Biochemist: The target is a bacterial poly-beta-hydroxybutyrate polymerase N-terminal domain-containing protein.

Target sequence: MEETGRTDVHSREAWTNWYLAWTSWQIASEGMPEYEVFKRARSPYETLSAREDRPETNGQHSWADLARADTEFQRAWRDWQRASGGMPEFSSYLLALDQWERVAPREPVETGSASD

Starting minibinder: MSMEEKIKRVLRKYELDPRHAEGAIEIYKKAKNKRSFLFDFLLGVASPKGYSFREIMKMVKEILQ

This is the structural model for those sequences.
Amino acid sequence: MEETGRTDVHSREAWTNWYLAWTSWQIASEGMPEYEVFKRARSPYETLSAREDRPETNGQHSWADLARADTEFQRAWRDWQRASGGMPEFSSYLLALDQWERVAPREPVETGSASD
Amino acid sequence: MSMEEKIKRVLRKYELDPRHAEGAIEIYKKAKNKRSFLFDFLLGVASPKGYSFREIMKMVKEILQ
Repeated sequence: MEETGRTDVHSREAWTNWYLAWTSWQIASEGMPEYEVFKRARSPYETLSAREDRPETNGQHSWADLARADTEFQRAWRDWQRASGGMPEFSSYLLALDQWERVAPREPVETGSASD
Repeated sequence: MSMEEKIKRVLRKYELDPRHAEGAIEIYKKAKNKRSFLFDFLLGVASPKGYSFREIMKMVKEILQ
């Protein structure tokens, strides 16, 4: 079943199933208040996080704004997951991620070396 | 270095499965907003494993360097 250094058909199918489950959960969440809050919280976080990479162009309190946006986005993510607890699409997403990880390449050697 | 290899290296660095890159690259090439796709993709991969959004954005930035 295992192939050295190559993605096999089962691994690729499992990945596709995971990505489809991830996107299906988002589509199924359209109209949910918790998902709408999540989407709205994401944009300010992405904007402020991008500014952190660039030289400051206007004197501002971006550290406080970024921390607030991060807190709001984190809260919205958790609220959406909690509200999704009964959704089959959310269950499928969690299962598909787990299934794909099981068919991935063998684990590295525990002692921190790949060689025997 | 190809974009697929950049995605693999960042995933490996953050102890995520680098095989995600092989599937992700097909969608990345078609995406209109590549940064938004990467963030969305990594959110799906990394958030269930407990990575913070700051760490996820850092991964996006490292891929796009």

All structures and effects here come from computation, not from experiment. What does D17F/G23M/D40Y do?

Structural biologist: The modelled interaction gets weaker. Originally, binder Asp17 rests against target Trp100, Gly23 grazes Trp15, and Asp40 bonds with Trp22, Gln26 and Arg42. Losing that polar network may hurt, but the variant cannot be placed reliably, so its contacts are unknown.

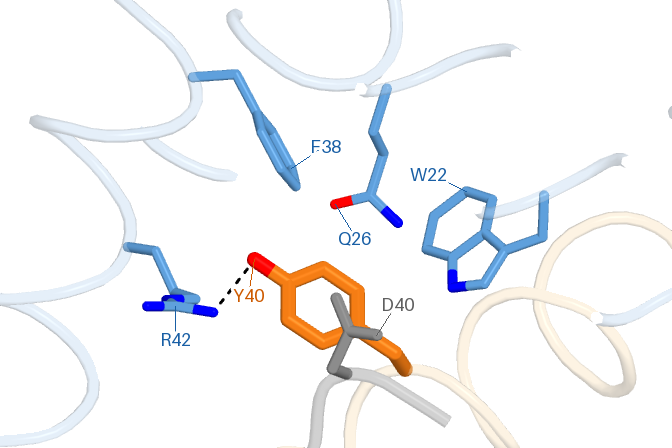
D40Y beside target Trp22, Gln26 and Arg42, with the old side chain gray, the new one orange and target residues blue. Here and below, any dashes link polar atoms that lie close in one sampled model; some don't hold up in repeat predictions, and the text doesn't count them.

Biochemist: What about E15D/D17N?

Structural biologist: A large predicted gain, making this the running best. In the binder's loop, Glu15 has no steady partner, whereas the shorter Asp15 forms a salt bridge and backbone hydrogen bond with target Arg106. Binder Asn17 keeps target Trp100, meets Arg106 and hydrogen-bonds to Ala104's backbone. Either swap could be responsible.

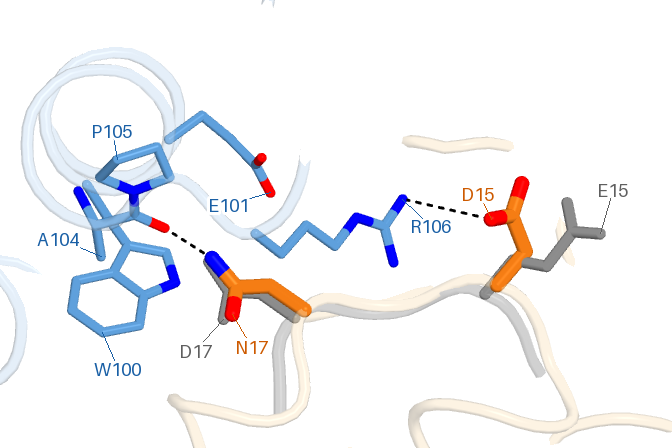
E15D/D17N near target Trp100, Ala104 and Arg106.

Biochemist: And H20T/I27L/F37L on top of that?

Structural biologist: The modelled interface deteriorates sharply. In the running best, binder His20 hydrogen-bonds to target Trp15, while binder Ile27 and Phe37 cover target Tyr19. The swaps may spoil this fit against aromatic rings, though no dependable arrangement emerges to show it.

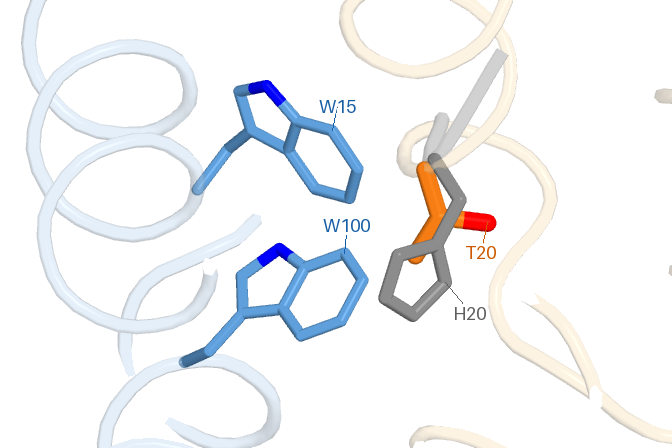
H20T with target Trp15 and Trp100.

Biochemist: How does D40V fare alone?

Structural biologist: It brings a predicted loss. Valine on the binder's third helix still touches target Trp22 and Arg42, but the aspartate's hydrogen bonds and salt bridge vanish. Nonpolar contact apparently cannot replace them.

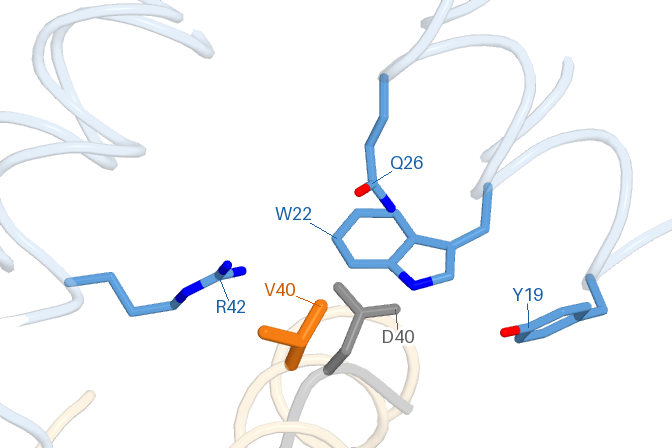
D40V among target Tyr19, Trp22, Gln26 and Arg42.

Biochemist: What happens with R19D/F41Y?

Structural biologist: The modelled interaction gets much weaker. Binder Arg19, in the second helix, pairs with target Asp8 and lies against Trp100; aspartate loses the pairing and hardly reaches the ring. Binder Tyr41 adds a hydrogen bond to target Trp15, but several loop contacts with target Arg106 disappear. Charge reversal is a plausible cause, though not isolated.

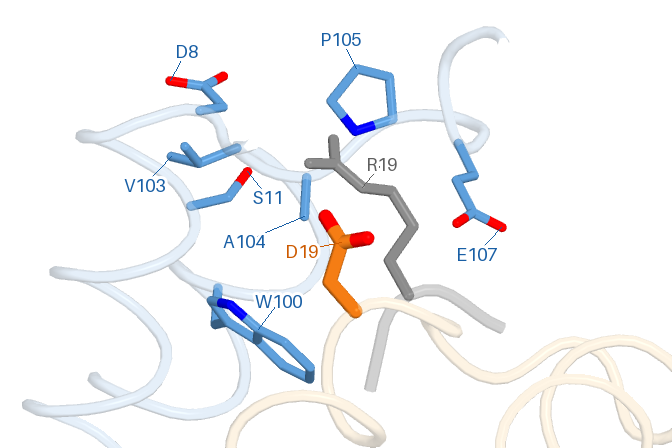
R19D near target Asp8, Ser11 and Trp100.

Biochemist: And R19Q/R35K/R54V?

Structural biologist: A large predicted loss. Binder Arg35 only brushes the target, but Arg19 and Arg54 form salt bridges with target Asp8 and Asp70, which neutral replacements cannot make. That explanation is tentative, since the variant's placement is uncertain.

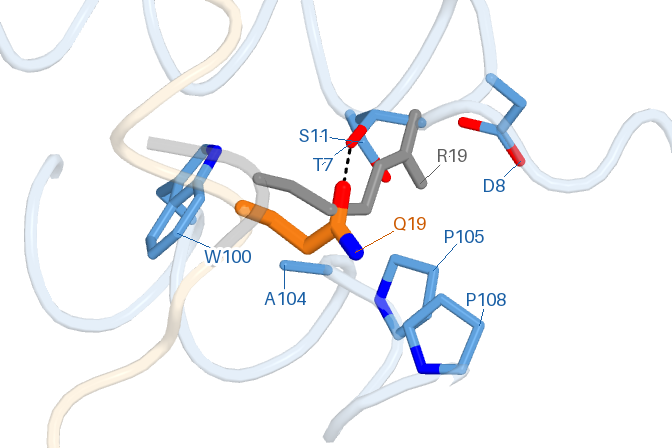
R19Q beside target Asp8, Ser11 and Trp100.

Biochemist: What comes of D15R/R35K/L43F?

Structural biologist: The modelled interface deteriorates badly. Binder Arg15 keeps the backbone bond to target Arg106 but loses the salt bridge, and binder Lys35 has no steady partner. Binder Phe43 meets the same aromatic residues as leucine, while nearby Asp40 loses a hydrogen bond to target Trp22. Both charge and crowding may contribute.

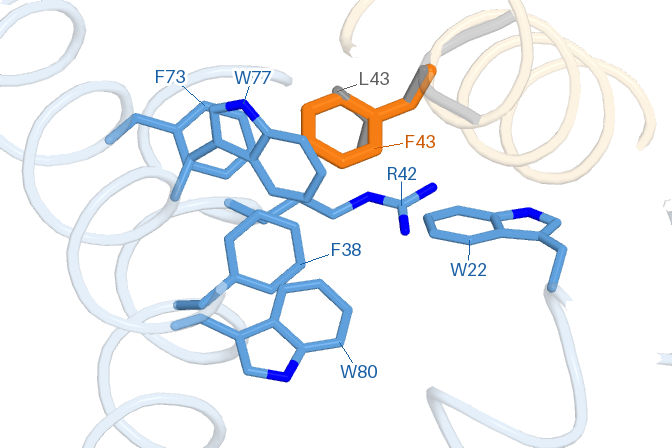
L43F among target Trp22, Phe38 and Trp77.

Biochemist: What about R19V by itself?

Structural biologist: The predicted loss is large. No trustworthy placement emerges, but this lone swap shows that binder position 19 matters. Valine presumably lacks the reach and charge to engage target Trp100 and Asp8 as arginine does, and it suits helices less well.

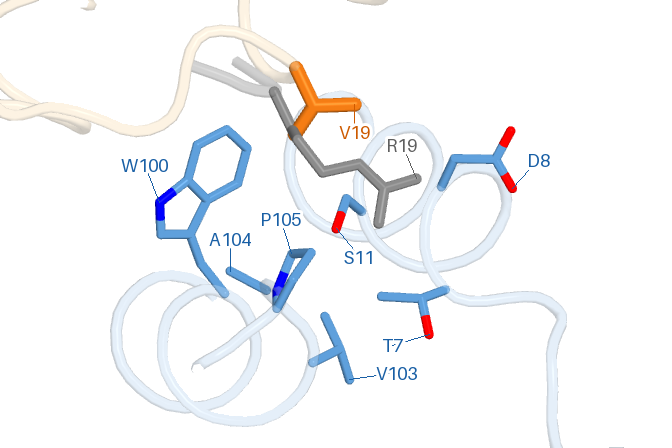
R19V near target Asp8, Trp100 and Ala104.

Biochemist: And R19E/K61Y?

Structural biologist: The modelled interaction becomes far weaker. Binder Arg19 and Lys61 pair with target Asp8 and Asp53, and both positive charges go. Glutamate might also repel target Asp8, but the new contacts cannot be assigned with confidence.

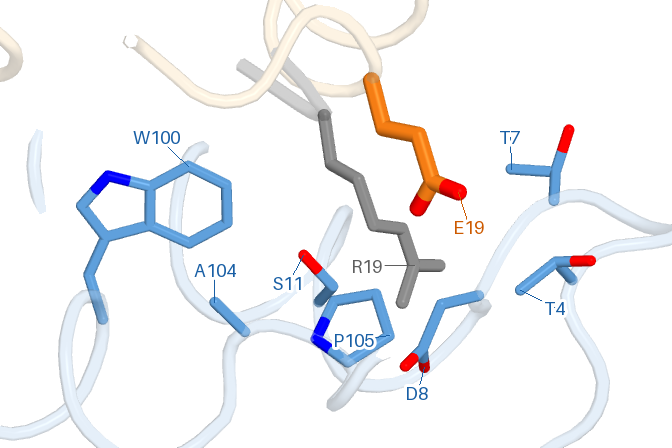
R19E with target Asp8, Ser11 and Trp100.

Biochemist: What does F39L do?

Structural biologist: The modelled interface improves greatly, giving a new running best. Phe39, on the binder's third helix, lies against target Arg42, Tyr45, Glu46 and Phe73, yet leucine has no steady contact. Elsewhere, binder Arg19 gains target Ser11, His20 gains Trp18 and Leu43 gains Phe73, although binder Asp40 loses its salt bridge. Removing the ring may let the helices settle better.

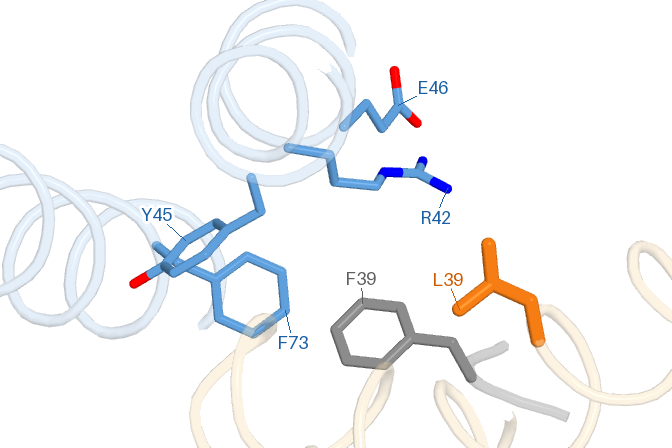
F39L beside target Arg42, Tyr45, Glu46 and Phe73.

Biochemist: How does I7M/V45I fare from there?

Structural biologist: It gives a predicted loss. Binder position 7 stays off the interface, and Ile45 meets target Trp18 just as valine does. Binder Arg19, His20 and Ser52 lose contacts with target Ser11, Trp18 and Asp70, respectively; the local contacts do not explain why.

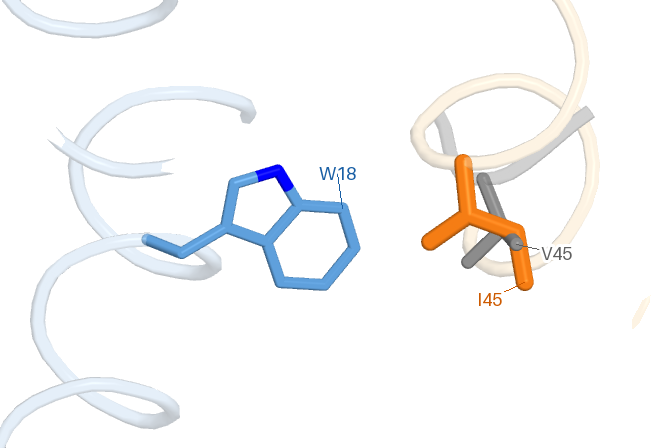
V45I next to target Trp18.

Biochemist: And L16F/R19E/L43V?

Structural biologist: The modelled interaction gets much weaker. Binder position 16 makes little contact either way. Binder Glu19 gives up target Trp100, Ala104 and the Ser11 hydrogen bond, while binder Val43 trades target Arg42 and Phe73 for Phe38. Losing the arginine probably contributes, as elsewhere.

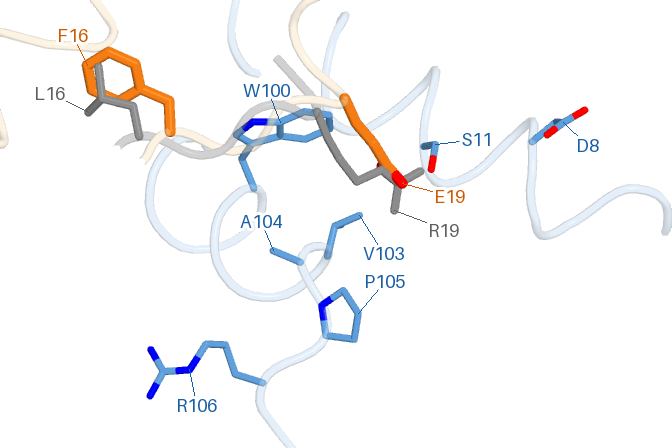
L16F/R19E near target Ser11, Trp100 and Arg106.

Biochemist: What happens with G23R/F53V?

Structural biologist: A large predicted loss. Replacing tiny Gly23 puts a binder arginine close to target Arg12, where like charges may repel. Binder Val53 keeps target Phe73 but exchanges Arg42 and Tyr45 for Gln74 and Trp77. The whole binder shifts, and neither swap can be singled out.

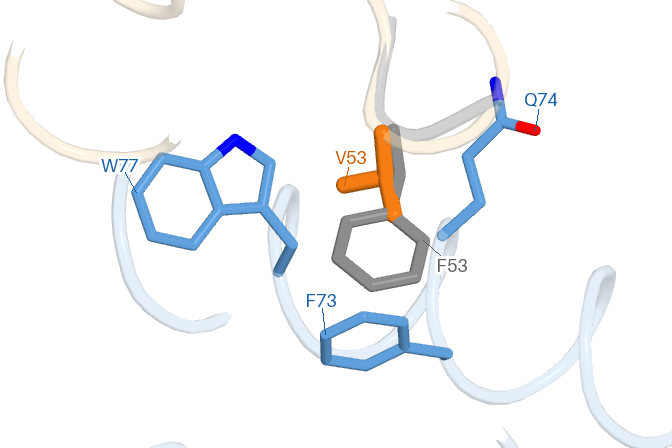
F53V with target Phe73, Gln74 and Trp77, the old binder overlaid on the new pose.

Biochemist: What about F53Y/R54I?

Structural biologist: The modelled interface deteriorates. On the binder's fourth helix, Tyr53 retains the ring contacts and adds a hydrogen bond to target Glu46. Binder Ile54 still touches target Tyr45 and Leu66 but cannot pair with Asp70, which may outweigh the added bond.

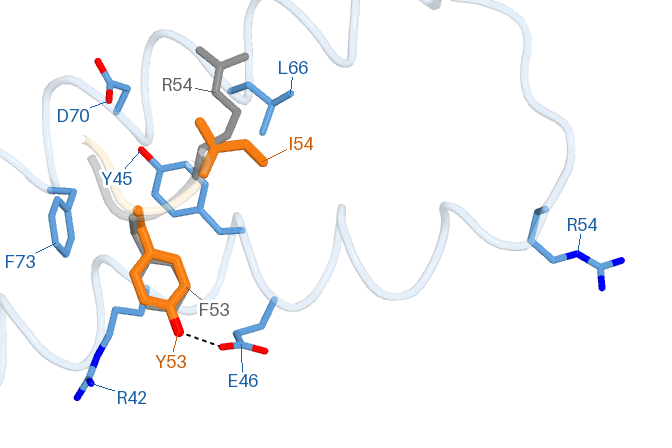
F53Y/R54I among target Tyr45, Glu46, Asp70 and Phe73.

Biochemist: And D15K/F53P/R54E?

Structural biologist: The predicted loss is steep. Binder Lys15 forfeits the salt bridge with target Arg106, and binder Glu54 puts a negative charge by target Asp70, formerly arginine's partner. Binder Pro53 loses target Arg42 and Tyr45 and may distort its helix. Any of these could contribute.

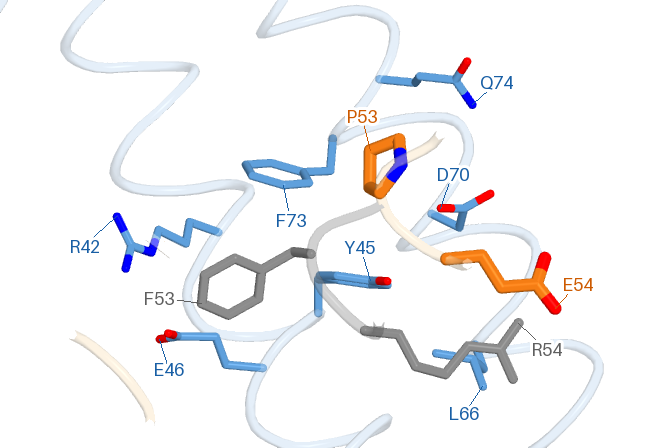
F53P/R54E near target Arg42, Tyr45, Asp70 and Phe73.

Biochemist: What does I7M/F41G/V45I do?

Structural biologist: The modelled interaction gets stronger, and this becomes the running best. Binder Phe41 lies against target Trp15 and Trp18, whereas glycine scarcely reaches Trp18. Binder Met7 remains off the interface, and Ile45 keeps target Trp18. Since I7M/V45I alone loses ground, F41G makes the difference in this background. No new contact explains it; perhaps removing the ring relieves crowding.

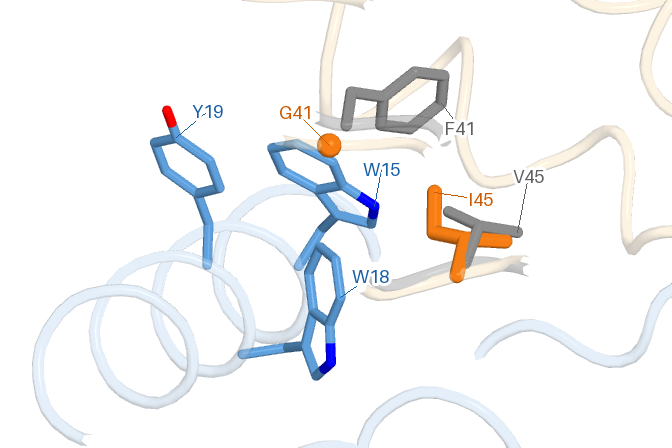
F41G/V45I beside target Trp15, Trp18 and Tyr19.

Biochemist: Which design is best overall?

Structural biologist: That one, carrying I7M/E15D/D17N/F39L/F41G/V45I, with a large predicted gain over the start and a confidently modelled interface.

Its sequence: MSMEEKMKRVLRKYDLNPRHAEGAIEIYKKAKNKRSFLLDGLLGIASPKGYSFREIMKMVKEILQ

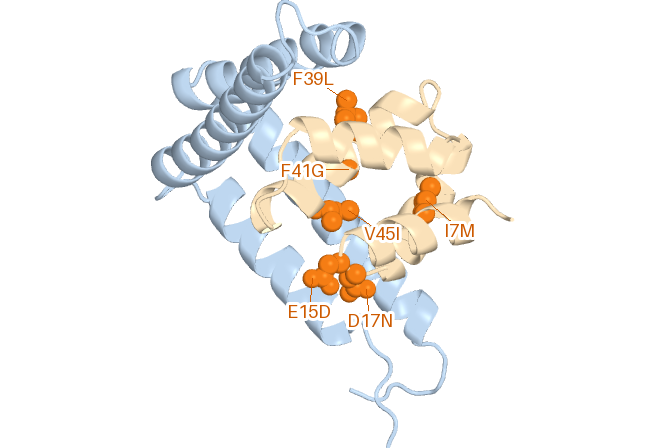
The whole final complex, target pale blue and binder pale orange, with side chains that differ from the start as orange spheres.

Biochemist: So what does this target want from a binder?

Structural biologist: The predictions favor polar anchors around a mostly aromatic target surface. Binder Asp15 and Asn17 engage the target loop at Ala104 and Arg106. Binder position 19 prefers long, positive arginine against target Trp100; every variant replacing it fares much worse. Binder His20 hydrogen-bonds to target Trp15, binder Asp40 to target Tyr19, Trp22 and Gln26, and binder Arg54 pairs with target Asp70.

Hydrophobic binder residues Ile27, Phe37, Leu43, Ile45 and Phe53 cover the target's rings, though none is tested alone. At binder positions 39 and 41, the predictions favor less bulk, with leucine and glycine over phenylalanine. They disfavor stripping the hydrogen bonds from binder position 40 and, judging from combined swaps, placing like charges near target Asp8, Arg12, Asp70 or Arg106.